User: The target is oxidized purine nucleoside triphosphate hydrolase, and the site is awkward: arginines, a cluster of acids and exposed aromatic rings lie side by side. A binder must pair charges and cover greasy surface at once. The starting design is a 76-residue minibinder.
Target sequence: MRQATVCFLLRRHEVLLGLKKVRFGAGRYAGIGGGVEAREMPEQAALRELAEEIGVTVEEDQLQFRGEVTFLFSARPAWHQRVHIYTLTRWQGEPQESEEMRPEWFSVSALPLDRMWADAAHWLPEVLTGKTVRLECVYADDGATLSSVMAL
Starting binder sequence: SRRKRYFDPDDPESMALLRAFIERYLGDPDRPRDISHEELFVDFLWENGMASFFPDFAYVDANLEVFVAALRAAGQ

Co-folded model of the target and the binder:
């Protein structure tokens, strides 16, 4: 199964999210991440994606593992993936905007869940309290509508 | 991603990476046999940092026939 990462930078009572600017998912917010490439461990991919997408440098021991979500795409099984979730409270550099993504701080009490992928409402609030989650999420044929969510 | 690169069939580097992937796949005696063309193409994209975290189906659909044609040509 393909693996991916998603990272959430935390400060005080805020979380950093990225606004997708172009291509599929434009106008939605998500954490910072991407696919685990060949010859990478998930933590290495997380560090690489943080540097590439928002220009921040992070040491591996600064990542706080918060569990996994397995995504199943009923119409497109080629896209099945396991996502490793990390939070962190320390990093070097300032989050920077790119052509594909704009980083933006949100209060943890006012998350833009209606502008995120539908699964986030089922795990992001819990993760931001420091809990670990293990879920399976099934997306319908459109790749955007949740068919089911199950704790593992 | 800032260094993210997307597959472009008009880019010689994209096609060179695609052919190298197909040669490795066909040359592996332990290769998966029951894999769909879509899954194999997404494996190529993922391996080379050419896949979005989000499931961009239109991107895959626009380029899948290029991959299938290259795979069939190399298998002959």
What does the binder bring to this site?

Advisor: Its helix 2 sets Glu38 against target Arg76, Asp43 against target Arg2, and Trp46 over target Trp79. A loop, residues 53 to 56, adds two phenylalanines, a proline and an acid. Helix 3 supplies Phe57, Val60 and Asp61. Everything here, structures and effects alike, is a likely but untested prediction from a structural model.

User: Take the first mutant: W46M in helix 2, with G49P and F54I in the loops after it. What happens?

Advisor: This combination is expected to hurt badly, so the parent stays. Trp46 lies on target Arg2, Gly35 and Trp79 and hydrogen-bonds to the backbone of target Gln3 and Val36. Met46 keeps only Arg2 and Trp79. Ile54 also loses target Ala30. A likely reason is that methionine has neither the flat ring nor the polar N-H of tryptophan, though the three mutations can't be separated.

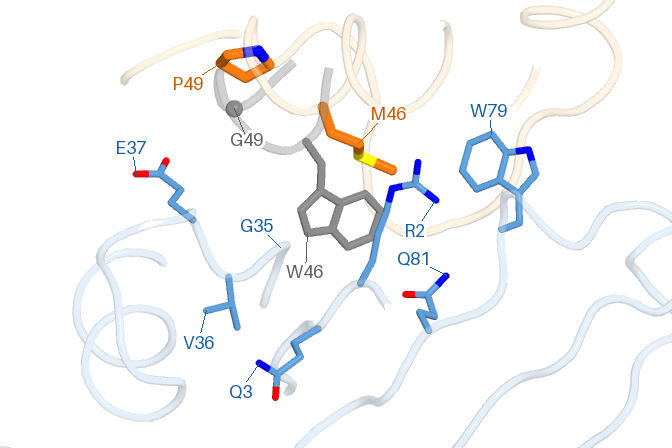
W46M and G49P near target Arg2, Gly35 and Trp79, with the old side chains gray, the new ones orange and the target's residues blue. Throughout, dashed lines are the polar contacts of just the one model drawn; the description keeps to bonds found in a majority of the models.

User: Now R2N, in the binder's first loop, together with E38F in helix 2?

Advisor: Expect serious harm; the parent is unchanged. The model can't place this mutant reliably, so there are no new contacts to read. In the parent, binder Arg2 only grazes target Glu52, while Glu38 forms a salt bridge with target Arg76 and rests on Ala78. Phenylalanine can't pair with an arginine's charge as glutamate does, which may be part of the problem.

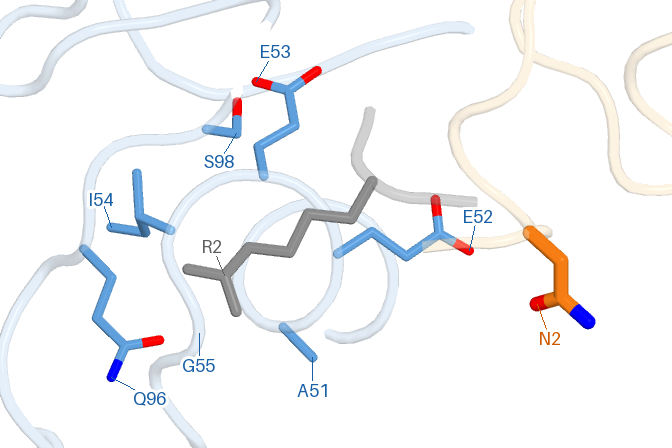
R2N laid onto the parent's pose, near target Glu52, Glu53 and Ser98.

User: What about W46F, which keeps an aromatic ring, with S52D in the loop?

Advisor: That pair is also predicted to hurt a great deal, and the parent is kept. Again the mutant has no dependable placement. Phenylalanine is still aromatic, but it is smaller and has no N-H to hydrogen-bond to target Gln3 or Val36, a plausible cost. Ser52 has only slight contact with target Lys20 and Trp79, and its share is unknown.

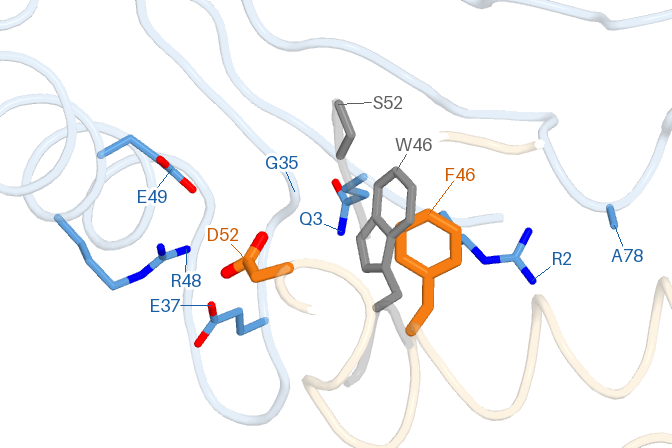
W46F and S52D laid onto the parent's pose, near target Arg2, Gly35 and Glu49.

User: Try E39L in helix 2 with D61E in helix 3.

Advisor: The mutant is expected to be much worse, so nothing carries forward. Glu39 packs against target Ala78, and its backbone hydrogen-bonds to target Arg2; Asp61 pairs with target Arg76. No trustworthy mutant pose shows what replaces these. E39L removes a negative charge close to Arg2, which may matter. D61E keeps its charge, so charge alone would not explain any harm from that mutation.

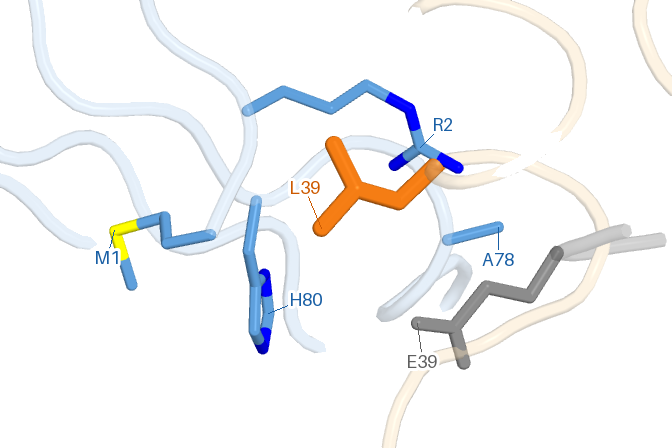
E39L laid onto the parent's pose, near target Arg2 and Ala78.

User: And E38W with W46V, both in helix 2?

Advisor: Together they should hurt badly, and the parent stands. The model settles on no clear arrangement for the mutant. One mutation removes the acid facing target Arg76; the other swaps a broad aromatic side chain for a small aliphatic one over target Trp79. Either loss could plausibly contribute, but the pair doesn't say which dominates.

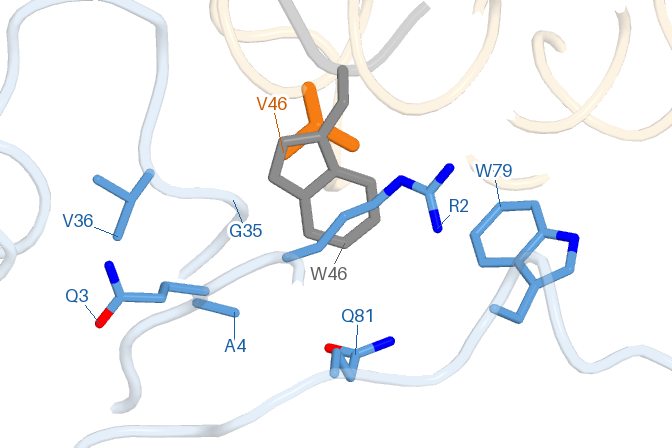
W46V laid onto the parent's pose, near target Arg2, Gly35 and Trp79.

User: Suppose position 46 becomes polar instead: W46Q, with S1K at the binder's start.

Advisor: This one is expected to hurt, though less drastically than the earlier mutants, and the parent remains. Gln46 keeps the hydrogen bonds to the backbone of target Gln3 and Val36 and adds one to Arg2, but it gives up target Gly35 and Trp79. Asp43 also loses its salt bridge with Arg2. The inference is that hydrogen bonding alone doesn't replace tryptophan's aromatic surface. Lys1 finds no lasting contact.

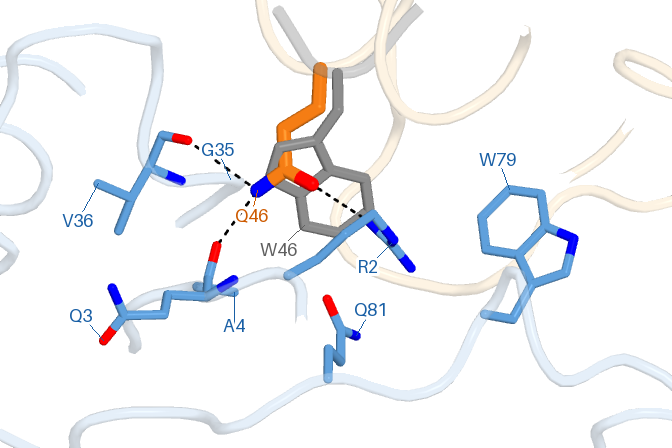
W46Q near target Arg2, Gln3, Val36 and Trp79.

User: Next, D43E in helix 2 and F57L at the start of helix 3?

Advisor: Little change is expected, and the parent is retained. Glu43 only brushes target Arg2, where Asp43 makes a salt bridge. Leu57 stays on target Arg76 and reaches Asp142, but leaves Trp79 and Gly143. Meanwhile binder Arg5 gains salt bridges with target Glu49 and Glu52, despite sitting near the like-charged Arg48. Those gains may offset the losses.

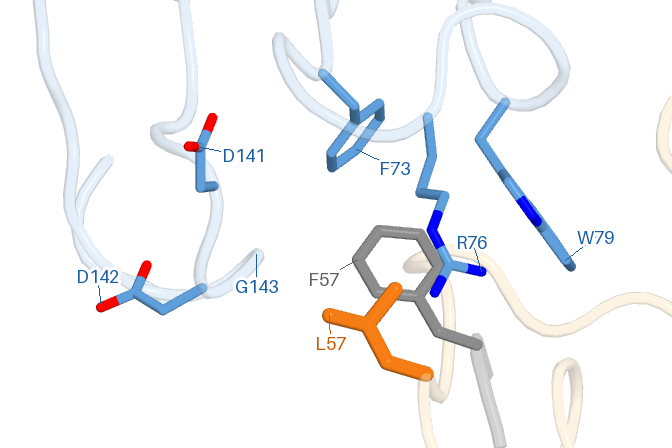
F57L near target Arg76, Trp79, Asp142 and Gly143.

User: How does E38A fare with D56S, in the loop before helix 3?

Advisor: Badly, according to the prediction, so the parent keeps its place. Glu38 pairs with target Arg76, and Asp56 pairs with target Arg23 while touching Phe24. Both replacements are uncharged, so neither can form a salt bridge, which probably weakens the fit. The mutant's own contacts are too uncertain to describe.

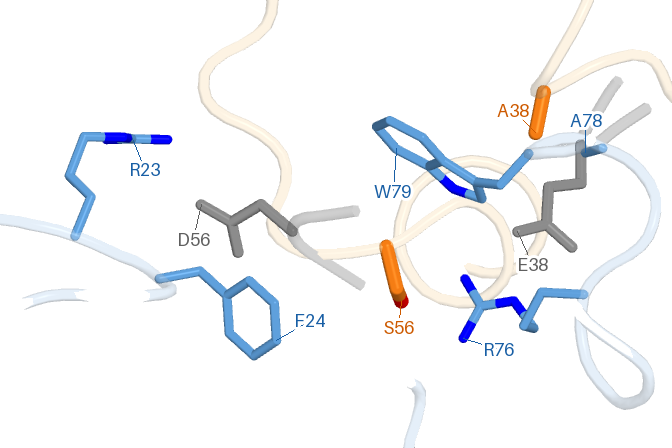
E38A and D56S laid onto the parent's pose, near target Arg23, Phe24 and Arg76.

User: Consider R3P in the first loop and V42Q in helix 2.

Advisor: The pair is expected to hurt, and the parent is unchanged. Val42 sits on target Arg2 and Trp79. Gln42 keeps Trp79, loses Arg2, and gains Ala78 with a hydrogen bond to its backbone. Placing a polar side chain against Trp79 is a likely drawback. Pro3 only skims target Glu100, and binder Arg5 gains acid partners that evidently don't rescue the mutant.

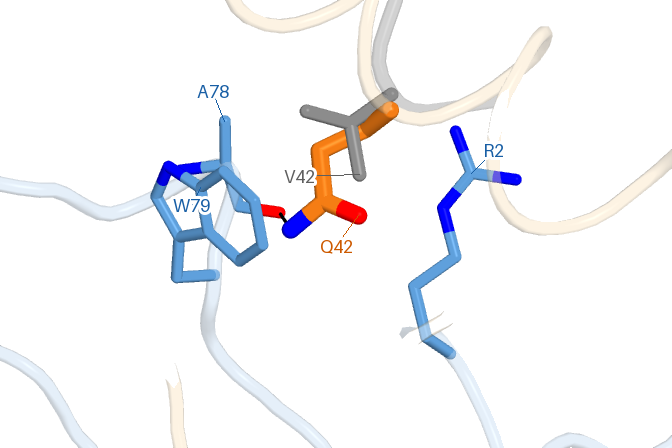
V42Q near target Arg2, Ala78 and Trp79.

User: Now a triple mutant: E38R, D56H and D61L.

Advisor: It is expected to be severely damaging, and the parent holds. All three mutations remove acids that face target arginines: Glu38 and Asp61 at Arg76, Asp56 at Arg23. E38R goes further, putting positive charge near positive charge, so repulsion is a reasonable suspect. With no reliable pose, the three effects can't be told apart.

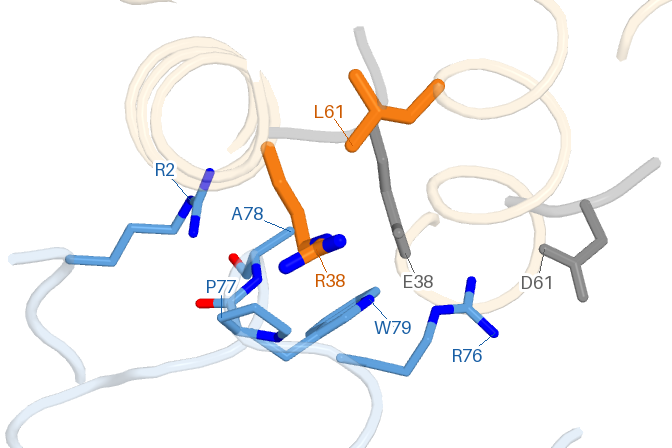
E38R and D61L laid onto the parent's pose, near target Arg76, Ala78 and Trp79.

User: What of S1D, F53Q and D56L?

Advisor: This mutant, too, should be far worse, leaving the parent in place. Phe53 packs on target Ala4, Gly34 and Val83, a nonpolar patch that suits glutamine poorly. D56L discards the acid that pairs with target Arg23. Those are the likelier culprits, since Ser1 hardly contacts the target, but the mutant's placement is too vague to confirm it.

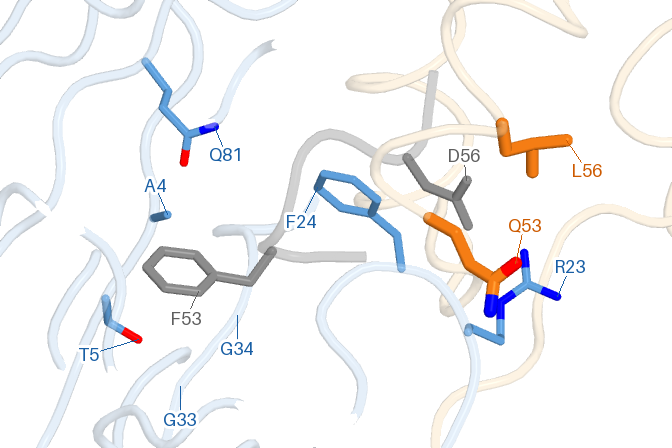
F53Q and D56L laid onto the parent's pose, near target Ala4, Arg23 and Gly34.

User: E38R again, this time with D61E?

Advisor: Large harm is predicted here as well, and the parent stays. Position 61 is still acidic, yet the mutant has no convincing pose. Arginine at 38 facing target Arg76 is the simplest suspect, through like-charge repulsion, though D61E may contribute.

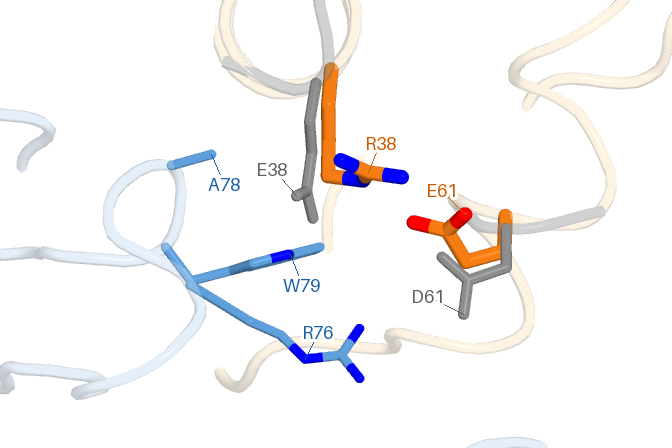
E38R and D61E near target Arg76, Ala78 and Trp79.

User: Then R3Y in the first loop with E39M in helix 2.

Advisor: The combination is expected to hurt, so it isn't adopted. Met39 keeps both the packing on target Ala78 and the backbone hydrogen bond to target Arg2, so the local contacts don't explain the result. Elsewhere, Tyr6 loses target Glu100 and Trp46 loses its bond to the Gln3 backbone. Tyr3 gains no stable partner.

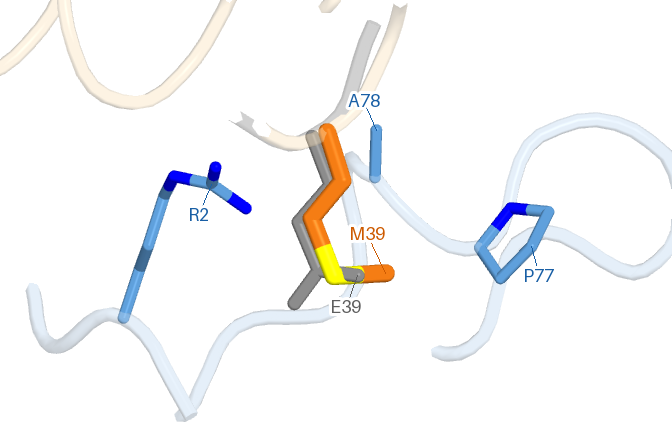
E39M near target Arg2, Pro77 and Ala78.

User: Try F54Y in the loop, plus E65P in helix 3.

Advisor: This mutant is expected to help, and it becomes the new parent. Phe54 packs on target Phe24, Ala30 and Trp117. Tyr54 keeps Trp117, adds Phe71, and both packs on and hydrogen-bonds to Asp119. Tyrosine's hydroxyl lets an aromatic side chain also satisfy a polar neighbor, a plausible benefit. Binder Arg5 gains target Glu49 and Glu52 too. Residue 65 has no steady target contact before or after, so its share is unclear.

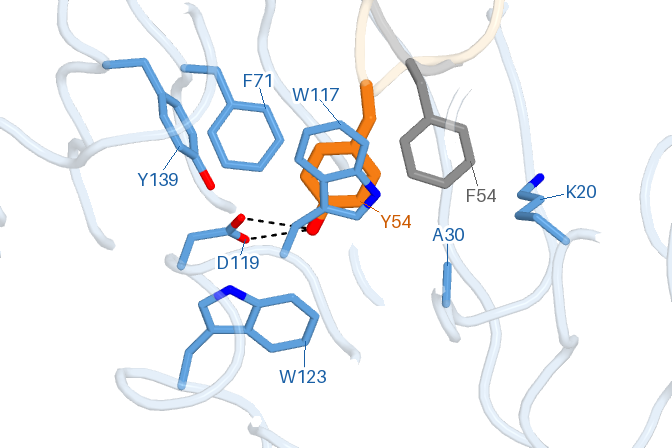
F54Y near target Ala30, Phe71, Trp117 and Asp119.

User: On that parent, what do S36D, F53I and A62R do?

Advisor: Together they are expected to help, and all three carry forward. Ile53 still packs on target Val6, exchanges Gly33 for Gly34 and Val83, and keeps its backbone hydrogen bond to Gln81. Isoleucine is smaller than phenylalanine but still greasy, which fits this nonpolar patch. Asp36 and Arg62 show no steady target contact here, so the gain can't be assigned to one mutation.

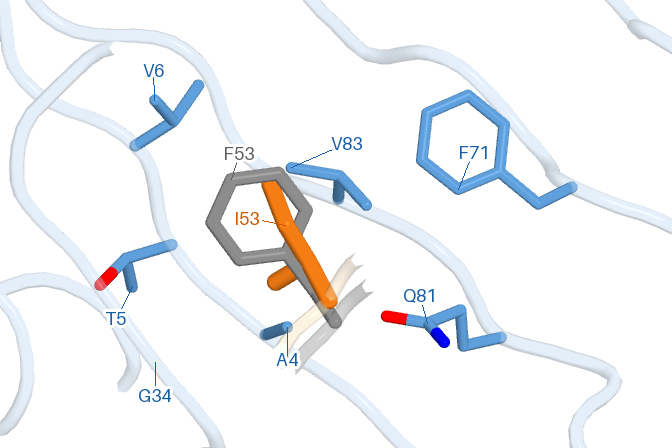
F53I near target Val6, Gly34, Gln81 and Val83.

User: Next, R3G in the first loop and A51V in the loop after helix 2.

Advisor: The mutant is expected to be much worse, and the parent stays. In this parent, Arg3 forms salt bridges with target Glu37 and Glu52; Gly3, having no side chain, only touches Glu52. The binder also shifts, and Arg5 loses its salt bridge with Glu49. Losing positive charge beside these acids is a likely cause, but Val51 also fails to hold a steady contact.

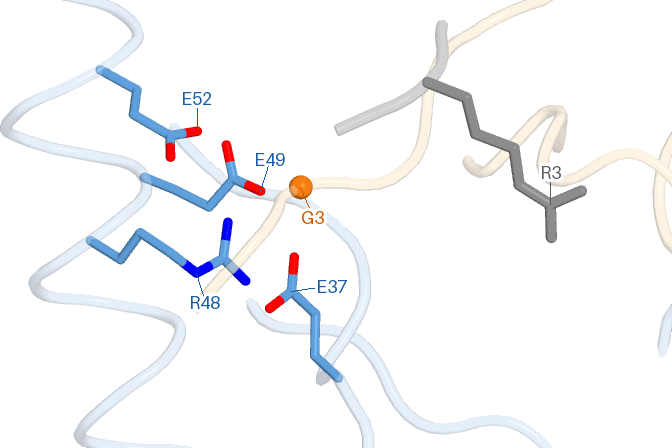
R3G, with the old binder laid onto the mutant's pose, near target Glu37, Glu49 and Glu52.

User: Now Y54P, revisiting that loop position, with V60T in helix 3?

Advisor: A further improvement is expected, and this mutant becomes the parent. Pro54 keeps target Trp117 but gives up Phe71 and Asp119, while Thr60 merely grazes Arg76 and Trp79. Against that, Tyr6 hydrogen-bonds to target Glu99, Ala51 packs on Trp79, and Arg5 packs on Glu52. Proline's stiffness may suit the loop, but the contacts don't settle why the exchange pays.

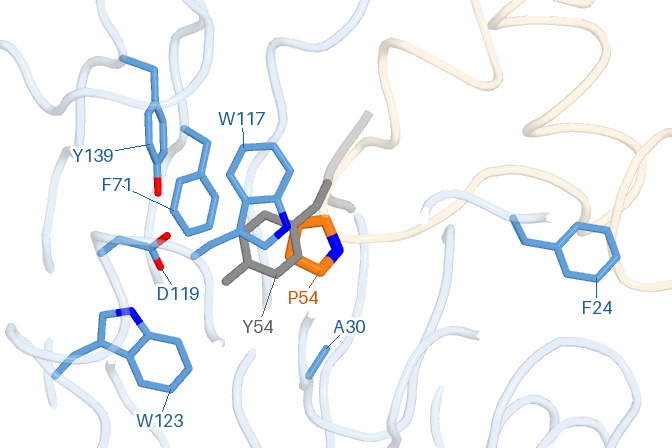
Y54P near target Phe71, Trp117 and Asp119.

User: And K4V, D8S and E38Q together?

Advisor: They are expected to hurt badly, so the parent is kept. Glu38 now pairs with target Arg76, packs on Ala78 and hydrogen-bonds to Trp79. Glutamine is nearly the same size but uncharged, so the lost salt bridge is a fair suspect. Lys4 and Asp8 have only marginal contacts, and no firm pose reveals their part.

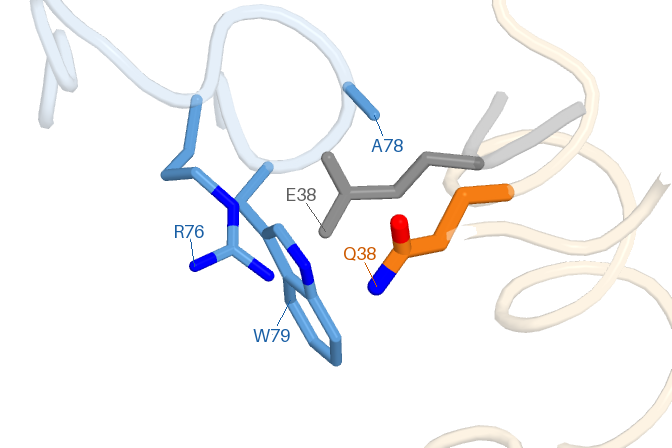
E38Q laid onto the parent's pose, near target Arg76, Ala78 and Trp79.

User: Which design comes out best, and what does this target want from a binder?

Advisor: The best is the mutant that brought in Y54P and V60T, predicted to be far better than the starting design. Relative to the start it carries S36D, F53I, F54P, V60T, A62R and E65P.
Final binder sequence: SRRKRYFDPDDPESMALLRAFIERYLGDPDRPRDIDHEELFVDFLWENGMASIPPDFAYTDRNLPVFVAALRAAGQ

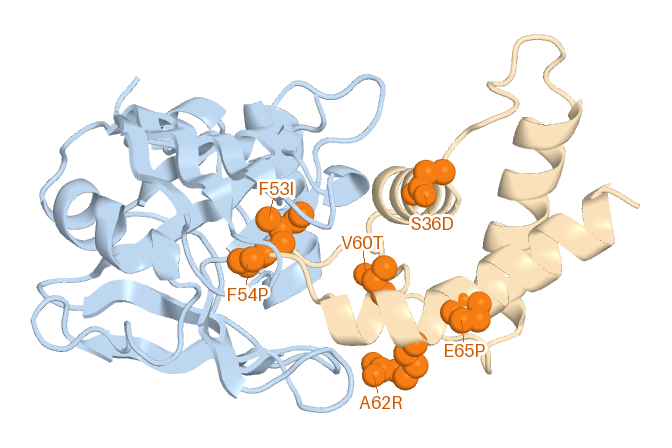
The whole final complex, with the target pale blue, the binder pale orange and the side chains that differ from the start as orange spheres.

The predictions favor an acid at 38, facing target Arg76: every replacement tried there comes out much worse, though always alongside other mutations. Asp61 shares that arginine, and even glutamate appears only in failing combinations. Keep tryptophan at 46, where aromatic surface meets target Trp79 and a polar group reaches the Gln3 backbone; Met, Phe, Val and Gln all accompany losses. Val42 suits the same greasy area better than glutamine seems to.

Near target Glu37, Glu49 and Glu52, favor positive charge at binder positions 3 and 5. At 53, prefer a greasy side chain such as isoleucine. Position 54 is more tolerant: tyrosine and then proline both appear in improved mutants. Asp56 is best left alone, while 43 and 57 seem to accept modest changes, at least together.

Above all, avoid stripping acids that face the target's arginines, placing positive charge there, or trimming the aromatic surface over Trp79.